Substitutions in a minibinder against a YhcG N-terminal domain-containing protein

Target, a YhcG N-terminal domain-containing protein from unclassified Candidatus Omnitrophota (possibly a single domain of it): MKNIAGKEYVNFLNEIKSRIVTTRIQAIRSVSKELICLYWDIGKSIVERQNKFGWGKGVVEQLSSDLNREYHNYEGFSPDNLWRMRMFYLAYKDDQKLAQLVPELPWGHNILIMQKVKNTKEKEYYITASIKFGWSRNVLLNQIKADAYALSIRQKTHNFPRVLPKHLAEQADESINCQNI

Starting minibinder, 66 residues: MSEEERLFNRVKRLAEEWLKTKDPVVYALFLQAAAELFSEDFSERTISAAVSIYKEVRAEYAKEKS

The predicted pose of the binder on its target:
């Protein structure tokens, strides 16, 4: 063979393309994971110092004000966001399985799940589904609104969903089954 | 200026400030800006440039921790 356009070369080219894409995806995930771990550490530090020193609820407002003053009102440390970091730590500190999963999810997704979902098994469903299917924040919100967790349980049993609208049952099934690439 | 240009310029500016000051709060602000940029459906050129900036910052950050 005098040119390098055979099947073996095409496979090689595709492998190189795949490694380039994978490397970029890994960097993007690394940013998010690093940020979530920072927010965990900030939330933990707030909780521990409130317990140790008896600091009241005003510490979050004061911390936000002091950081905004020093760093020219940068938006990342609003009182609400600092409170969410504290809540994030408290929500997951005693659940080892979920604590290992949440760094894989962007902050906006974690906020939605903390705010909208109370049941621990339901939280696990939305966390793992968001990771598996690459849901955007808006898709995650729509899945929560549609009660995709309840539909996922019913479809696994096959004995329940006679009263469910067909389009909701099919949508939830597709969401659960999009685990492959 | 578009939102894409504004977020990218913020990422770049925070990266430059962190490299100069090594302030850990500036690093946190950089991560926030980069994560926000990556959550958007921006052009491949912008995403690739931001990834390159993040890799440069992360390599220097790792030296500061060692």
């Amino acid at each position: 063979m005098k040119n390098i356009a055979g099947k073996e070369y095409v496979n090689f080219l595709n492998e190189i393309k795949s490694r380039i894409v994978t490397t970029r995806i890994q960097a993007i995930r690394s940013v998010s994971k690093e940020l979530i771990c920072l927010y965990w550490d900030i939330g933990k530090s707030i909780v521990e110092r409130q317990n140790k020193f008896g600091w009241g609820k005003g510490v979050v407002e004061q911390l936000s004000s002091d950081l905004n003053r020093e760093y020219h009102n940068y938006e990342g440390f609003s009182p609400d966001n600092l409170w969410r970091m504290r809540m994030f730590y408290l929500a997951y500190k005693d659940d080892q399985k979920l604590a290992q999963l949440v760094p894989e999810l962007p902050w906006g997704h974690n906020i939605l799940i903390m705010q909208k979902v109370k049941n621990t098994k339901e939280k696990e469903y939305y966390i793992t589904a968001s990771i598996k299917f690459g849901w955007s924040r808006n898709v995650l919100l729509n899945q929560i609104k549609a009660d995709a967790y309840a539909l996922s349980i019913r479809q696994k049993t096959h004995n329940f969903p006679r009263v469910l609208p067909k389009h909701l049952a099919e949508q939830a099934d597709e969401s659960i089954n999009c685990q492959n690439i | 200026m578009s939102e894409e240009e504004r977020l990218f310029n913020r990422v770049k500016r925070l990266a430059e400030e962190w490299l100069k000051t090594k302030d850990p709060v500036v690093y946190a602000l950089f991560l926030q800006a980069a994560a926000e940029l990556f959550s958007e459906d921006f052009s491949e050129r912008t995403i690739s440039a931001a990834v390159s900036i993040y890799k440069e910052v992360r390599a220097e950050y790792a030296k500061e921790k060692s």

The site combines a helical stretch of the target, from T23 to I42, with a loop carrying Y71, Y74 and F77. The binder meets it mainly through helices 2 and 3. All structures and binding effects here are computed, and none is measured. Substitutions always name binder residues. Each mutant is compared with the template, the best design so far, which at first is the starting sequence.

L29G/E44M changes L29 in helix 2, which lies against target Y71, Y74 and F77, and E44 in helix 3, which forms a salt bridge with target R24. If this pair goes ahead, the template is predicted to remain by far the better binder. G29 only grazes target Y74, and M44 trades the salt bridge for contact with target I20. Glycine probably leaves the aromatic cluster unfilled and loosens the helix, though the lost charge pair may also matter.

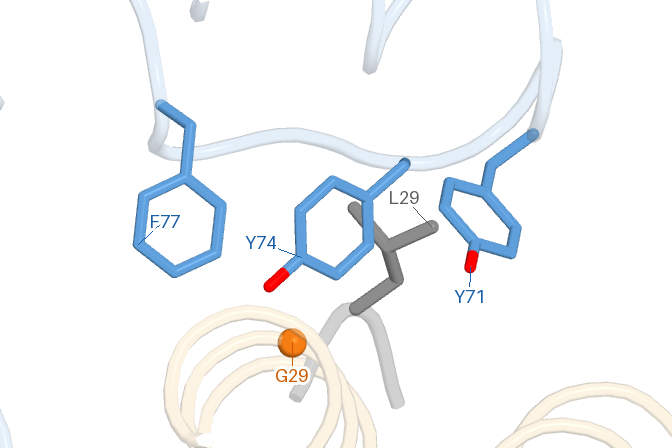
L29G with target Y71, Y74 and F77; in the close-ups the old side chain is gray, the new one orange and target residues blue. These views use one predicted model apiece and draw its polar contacts as dashes; some don't hold up in repeat predictions, and the text doesn't count them.

L29I/R58T alters the same leucine and R58 in helix 3, which has no steady target contact. It seems from the prediction that this mutant binds much less strongly than the template. It has no reliable pose, so new contacts cannot be read. Isoleucine branches close to the backbone and may fit the aromatic cluster poorly, but R58T could share the blame.

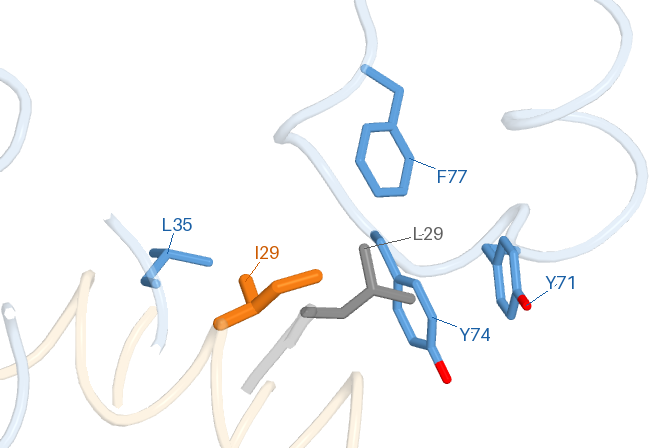
L29I with target L35, Y71, Y74 and F77.

E44N/Y54I replaces the salt-bridging E44 and, also in helix 3, Y54, which rests on target A27, S30 and V31 and hydrogen-bonds to target S30 and E34. Predicted summary for E44N/Y54I: a setback. N44 hardly reaches target R24, and I54 keeps only target V31, which binder F38 no longer contacts. The loss of polar links at both positions is a plausible cause.

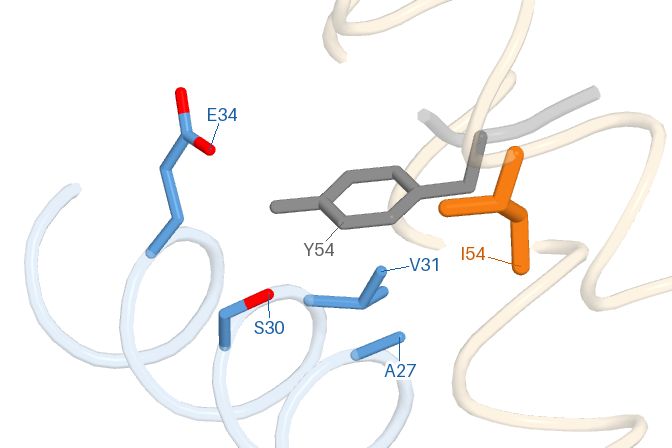
Y54I with target A27, S30, V31 and E34.

A28Q/L29A changes neighbours in helix 2: A28, which brushes target L35, L38 and F77, and L29 at the aromatic cluster. The modelled interaction loses a great deal of strength against the template. Q28 reaches target L38, but A29 holds only target Y74. Binder V25 picks up that tyrosine too, while binder D23 loses target Y71. Alanine is probably too short to stand in for leucine.

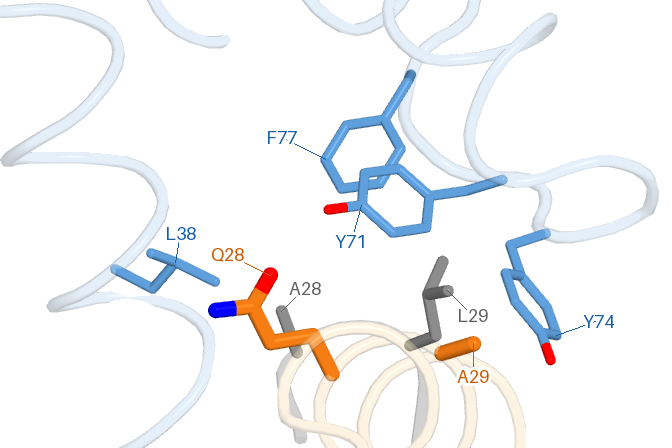
L29A and A28Q with target L38, Y71, Y74 and F77.

S2T/A28L/Q32R/Y61F changes S2, which has no steady contact, the small A28, Y61, which skims target E34, and Q32 in helix 2. Q32 lies against target L35, Y39 and G76 and hydrogen-bonds to Y39 and the G76 backbone. With these substitutions, the template is expected to stay much the stronger binder. L28 gains target L38 and F77, but R32 retains only target L35, and binder L29 loses target Y71. T2 and F61 make no steady contact. A weaker hold on the loop may explain the drop, which cannot be assigned to one substitution.

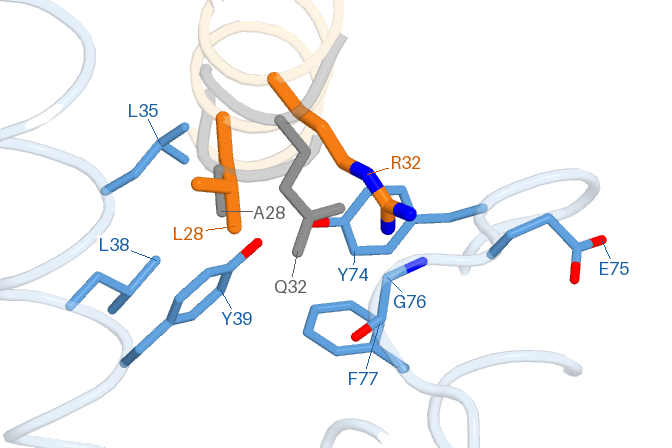
Q32R and A28L with target L35, L38, Y39, Y74, E75, G76 and F77.

L31G/Q32L/F38R/Y54W replaces Q32, Y54 and two more helix 2 residues: L31, which sits on target E34 and L35, and F38, which covers target I28 and V31. This mutant appears, in the model, to bind far more weakly than the template. No dependable pose emerges. Removing a leucine, putting a charge against a nonpolar patch and altering two hydrogen-bonding residues could each contribute.

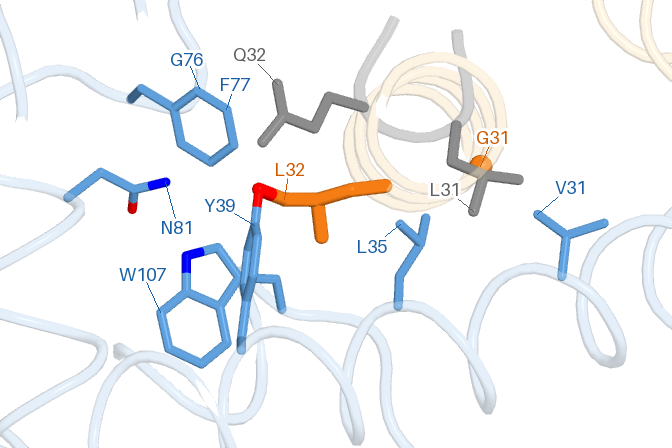
Q32L and L31G with target V31, L35, Y39, G76, F77, N81 and W107.

L29A/Q32R changes the leucine at the aromatic cluster and the glutamine bonded to target Y39 and G76. Predicted summary for L29A/Q32R: a large setback. R32 hydrogen-bonds to target Y39 and touches G76, while A29 again holds only target Y74. Binder V25 gains target F77, but binder D23 loses its hydrogen bond to target Y71. Since arginine keeps part of the glutamine's role, the shortened residue 29 is the likelier cause.

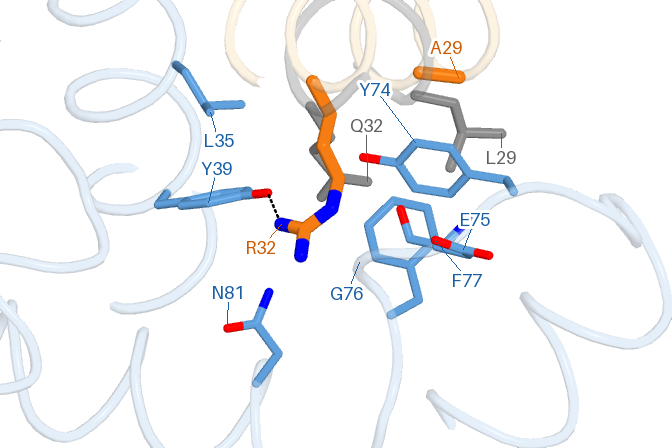
Q32R and L29A with target L35, Y39, Y74, E75, G76, F77 and N81.

A35L/F38L changes two helix 2 residues: A35, which just reaches target V31 and L35, and F38, over target I28 and V31. The computed interaction gains strength over the template. Binder L35 now rests on target V31. Binder L38 contacts target A27 and I28, and its backbone hydrogen-bonds to target R24. Elsewhere, binder V25 gains target L67 and F77, and binder L31 gains target V31. Two leucines may cover this nonpolar face more evenly than an alanine and a ring. The mutant becomes the template.

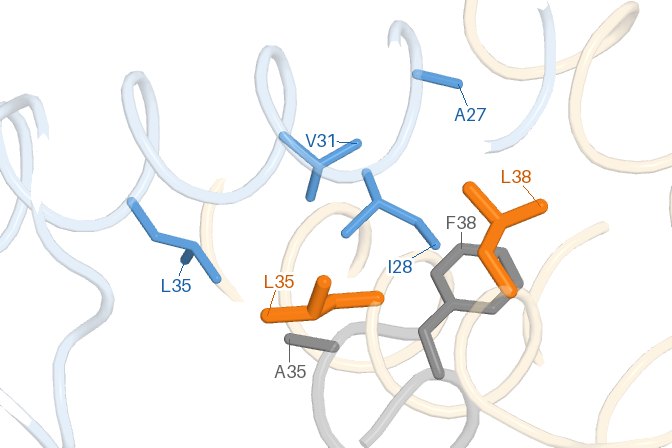
F38L and A35L with target A27, I28, V31 and L35.

Y27S/K55R replaces Y27 in helix 2, which hydrogen-bonds to target E34, and K55 in helix 3, which grazes target T23. If this pair is adopted, the template is predicted to be the better binder. S27 makes no steady contact, and R55 touches as lightly as lysine did. Serine has a hydroxyl but probably lacks the reach to present it to the glutamate.

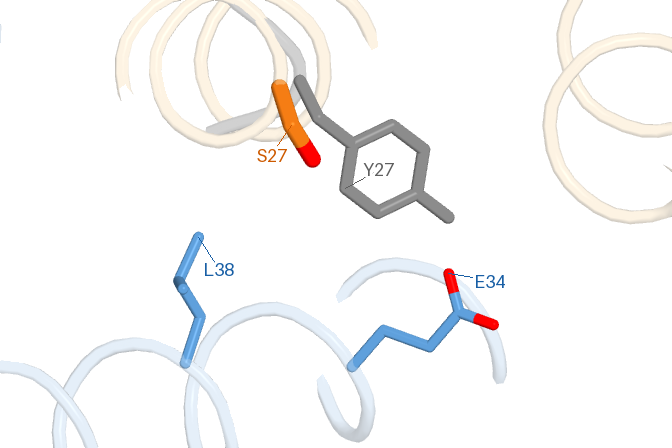
Y27S with target E34 and L38.

L14A/A28P/L29V/L35F changes L14 in helix 1, now in light contact with target Y74, along with the small A28, L29 at the aromatic cluster, and binder L35 on target V31. The prediction suggests that this mutant binds less strongly than the template. P28 reaches target L38 and F77, and F35 spreads over target I28, V31 and S32. However, A14 loses its contact, V29 misses target Y71, and binder L31 loses target V31. The shorter residue 29 and a proline within helix 2 may outweigh the gains.

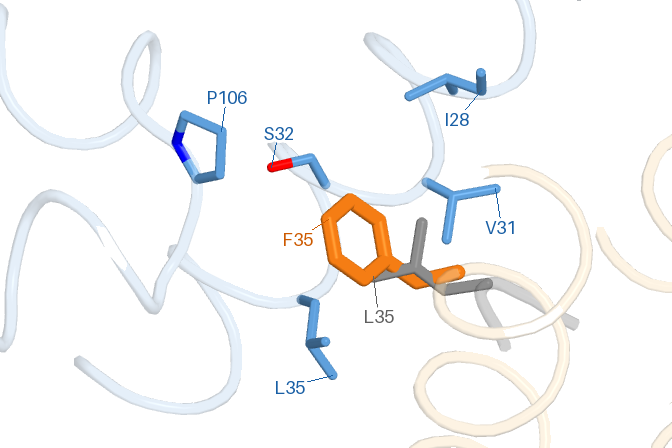
L35F with target I28, V31, S32, L35 and P106.

D23N/L31W/Y54F/K55R alters loop residue D23, hydrogen-bonded to target Y71; L31, on target V31, E34 and L35; Y54, bonded to target S30 and E34; and the peripheral K55. Predicted summary for this set: a severe setback. The model cannot place the mutant with confidence. Phenylalanine lacks the tyrosine hydroxyl and tryptophan may crowd the target helix, but neither effect is isolated.

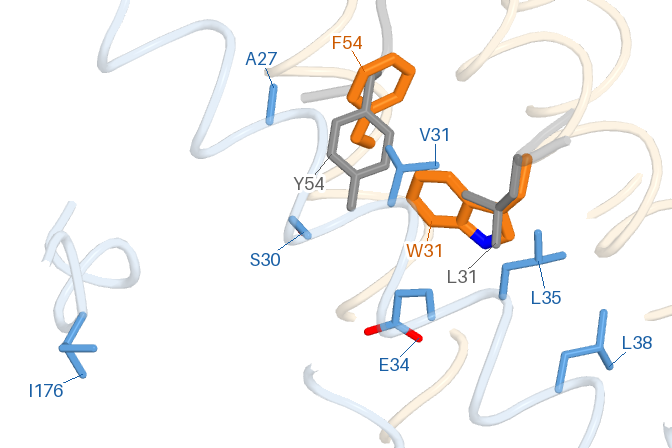
L31W and Y54F with target A27, S30, V31, E34, L35, L38 and I176.

Q32V/D41Y replaces Q32, which contacts target L35 and G76 and hydrogen-bonds to Y39, and loop residue D41, which brushes target R24. The predicted interaction falls far below that of the template. Again there is no trustworthy pose. Valine is probably too short to span the gap to the target loop, and losing an acidic residue near the arginine may add to the cost.

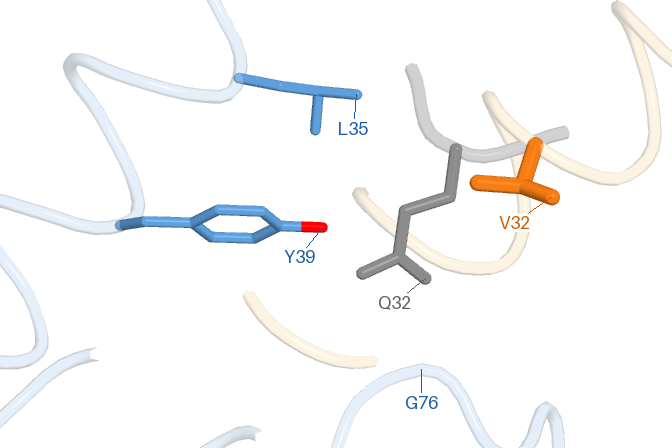
Q32V, laid onto the template's pose, with target L35, Y39 and G76.

V25L/E40A/V51A/Y61W changes V25 in helix 2, against target L67, Y71 and F77; loop residue E40, whose backbone bonds to target R24; V51 in helix 3, on target A27; and Y61, at the edge of target E34. Should these go in, the template is expected to bind better. L25, A40 and W61 keep their predecessors' contacts, but A51 only skims target T23 and A27. Binder R58 gains target I176, while binder D23 no longer lies against target Y71. Thinner packing at position 51 is a plausible cause.

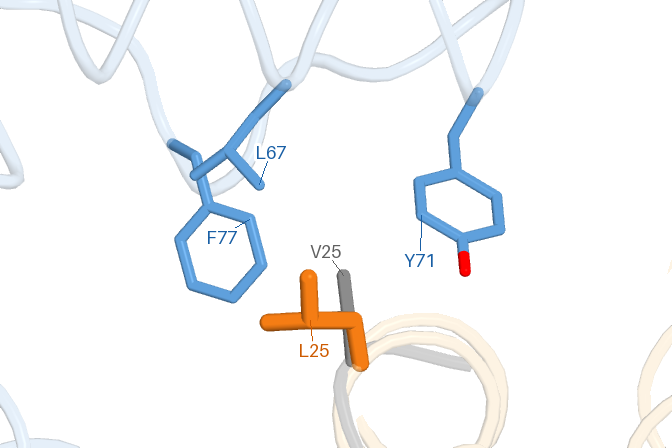
V25L with target L67, Y71 and F77.

V25I/A28L/Q32M/V51I revisits V25 at the aromatic cluster, A28 just short of target L35, L38 and F77, Q32 bonded to target Y39, and V51 on target A27. It seems that this mutant, as modelled, binds more strongly than the template. L28 fills in against target L35, L38, Y39 and F77, and I51 extends across target T23, R24 and A27. M32 contacts target L35, Y39 and G76 without the hydrogen bond, and I25 keeps target Y71 and F77 but not L67. Fuller nonpolar packing probably drives the gain, so leucine at 28 need not have caused the earlier drop. All four substitutions enter the template.

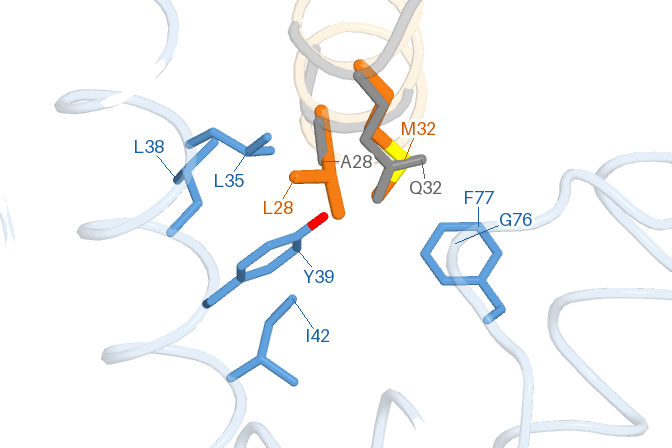
Q32M and A28L with target L35, L38, Y39, I42, G76 and F77.

A34M/R58A changes A34 in helix 2 and R58 in helix 3, which lightly touch target V31 and E34, respectively. Predicted summary for A34M/R58A: a neutral change. M34 settles on target V31, and A58 stays marginal. Binder E44 gains target I20 and binder Y54 adds packing on target E34, while binder D23 and M32 lose packing on target Y71 and Y39. The gains and losses may cancel, and the template stays.

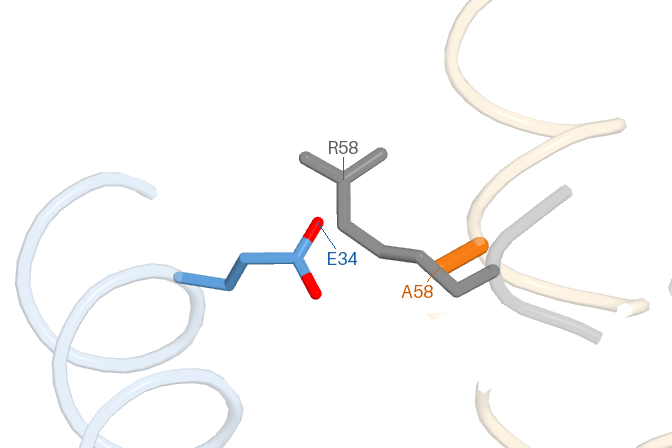
R58A with target E34.

M32R/E40N replaces M32, against target L35, Y39 and G76, and E40, whose backbone bonds to target R24. The computed interaction is stronger than the template's. R32 keeps target L35 and G76 and adds hydrogen bonds to target Y39 and the E75 backbone, while N40 preserves the backbone bond. Arginine probably supplies both a long stem for packing and a polar tip, although E40N may contribute. The earlier R32 mutants had other substitutions and a different template, so its value appears to depend on context. Both changes are carried forward.

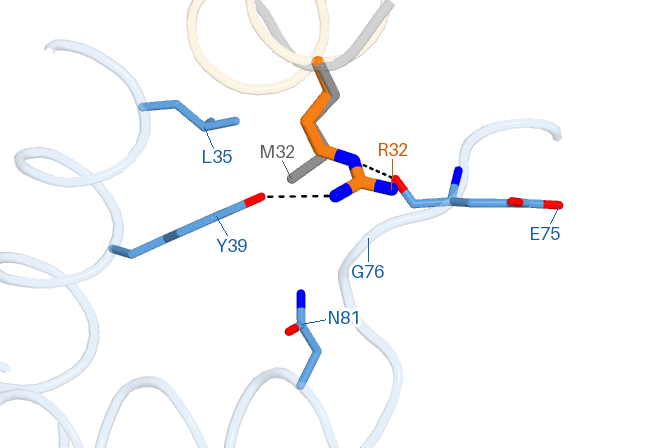
M32R with target L35, Y39, E75, G76 and N81.

P24R/Y61F changes P24 in helix 2, which has no steady contact, and Y61, which skims target E34 and L38. If this pair goes ahead, the template is predicted to be roughly matched. Binder R24 forms a salt bridge with target D41, and F61 still grazes target E34. The new charge pair brings no clear gain, perhaps because it lies at the rim, where water competes. The template is unchanged.

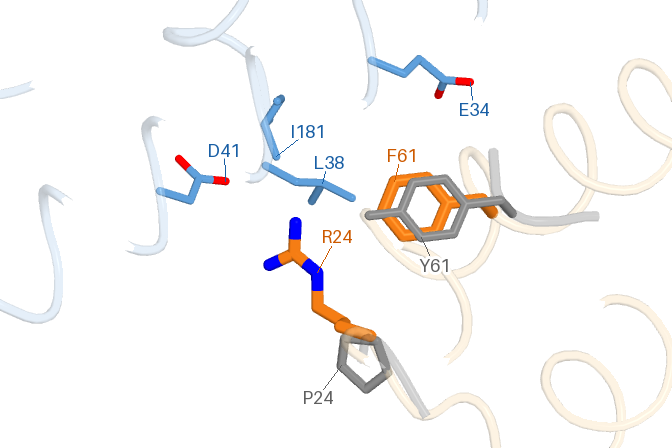
P24R and Y61F with target E34, L38, D41 and I181.

The best design carries V25I/A28L/Q32R/A35L/F38L/E40N/V51I. It has a confidently modelled interface and is predicted to bind far better than the start.

Final sequence: MSEEERLFNRVKRLAEEWLKTKDPIVYLLFLRAALELLSNDFSERTISAAISIYKEVRAEYAKEKS

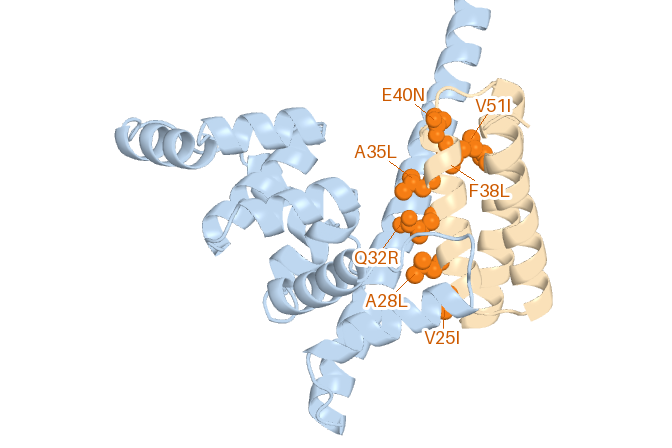
The final complex, with the target pale blue, the binder pale orange and side chains that differ from the start as orange spheres.

For this target, the predictions favor a well-filled nonpolar interface along binder helix 2. Binder L29 and I25 meet the target's aromatic loop, L28 fills the space by target L35, L38, Y39 and F77, and binder L31, L35 and L38 cover the target helix from A27 to L35. On helix 3, I47 and I51 lie against target R24. The favored polar links run from binder D23 to target Y71, from Y27 to target E34, and from Y54 to target S30 and E34. Position 32 suits a long side chain, with arginine reaching target Y39 and the loop backbone once its neighbours pack well.

The predictions disfavor shortening or reshaping binder L29, replacing Y27 or Y54, shrinking residue 51, and putting valine or leucine at 32. Every mutant that replaces binder L31 or E44 also fares worse, while an extra salt bridge at the rim shows no benefit. Because substitutions always come in groups, these preferences for single positions remain inferences.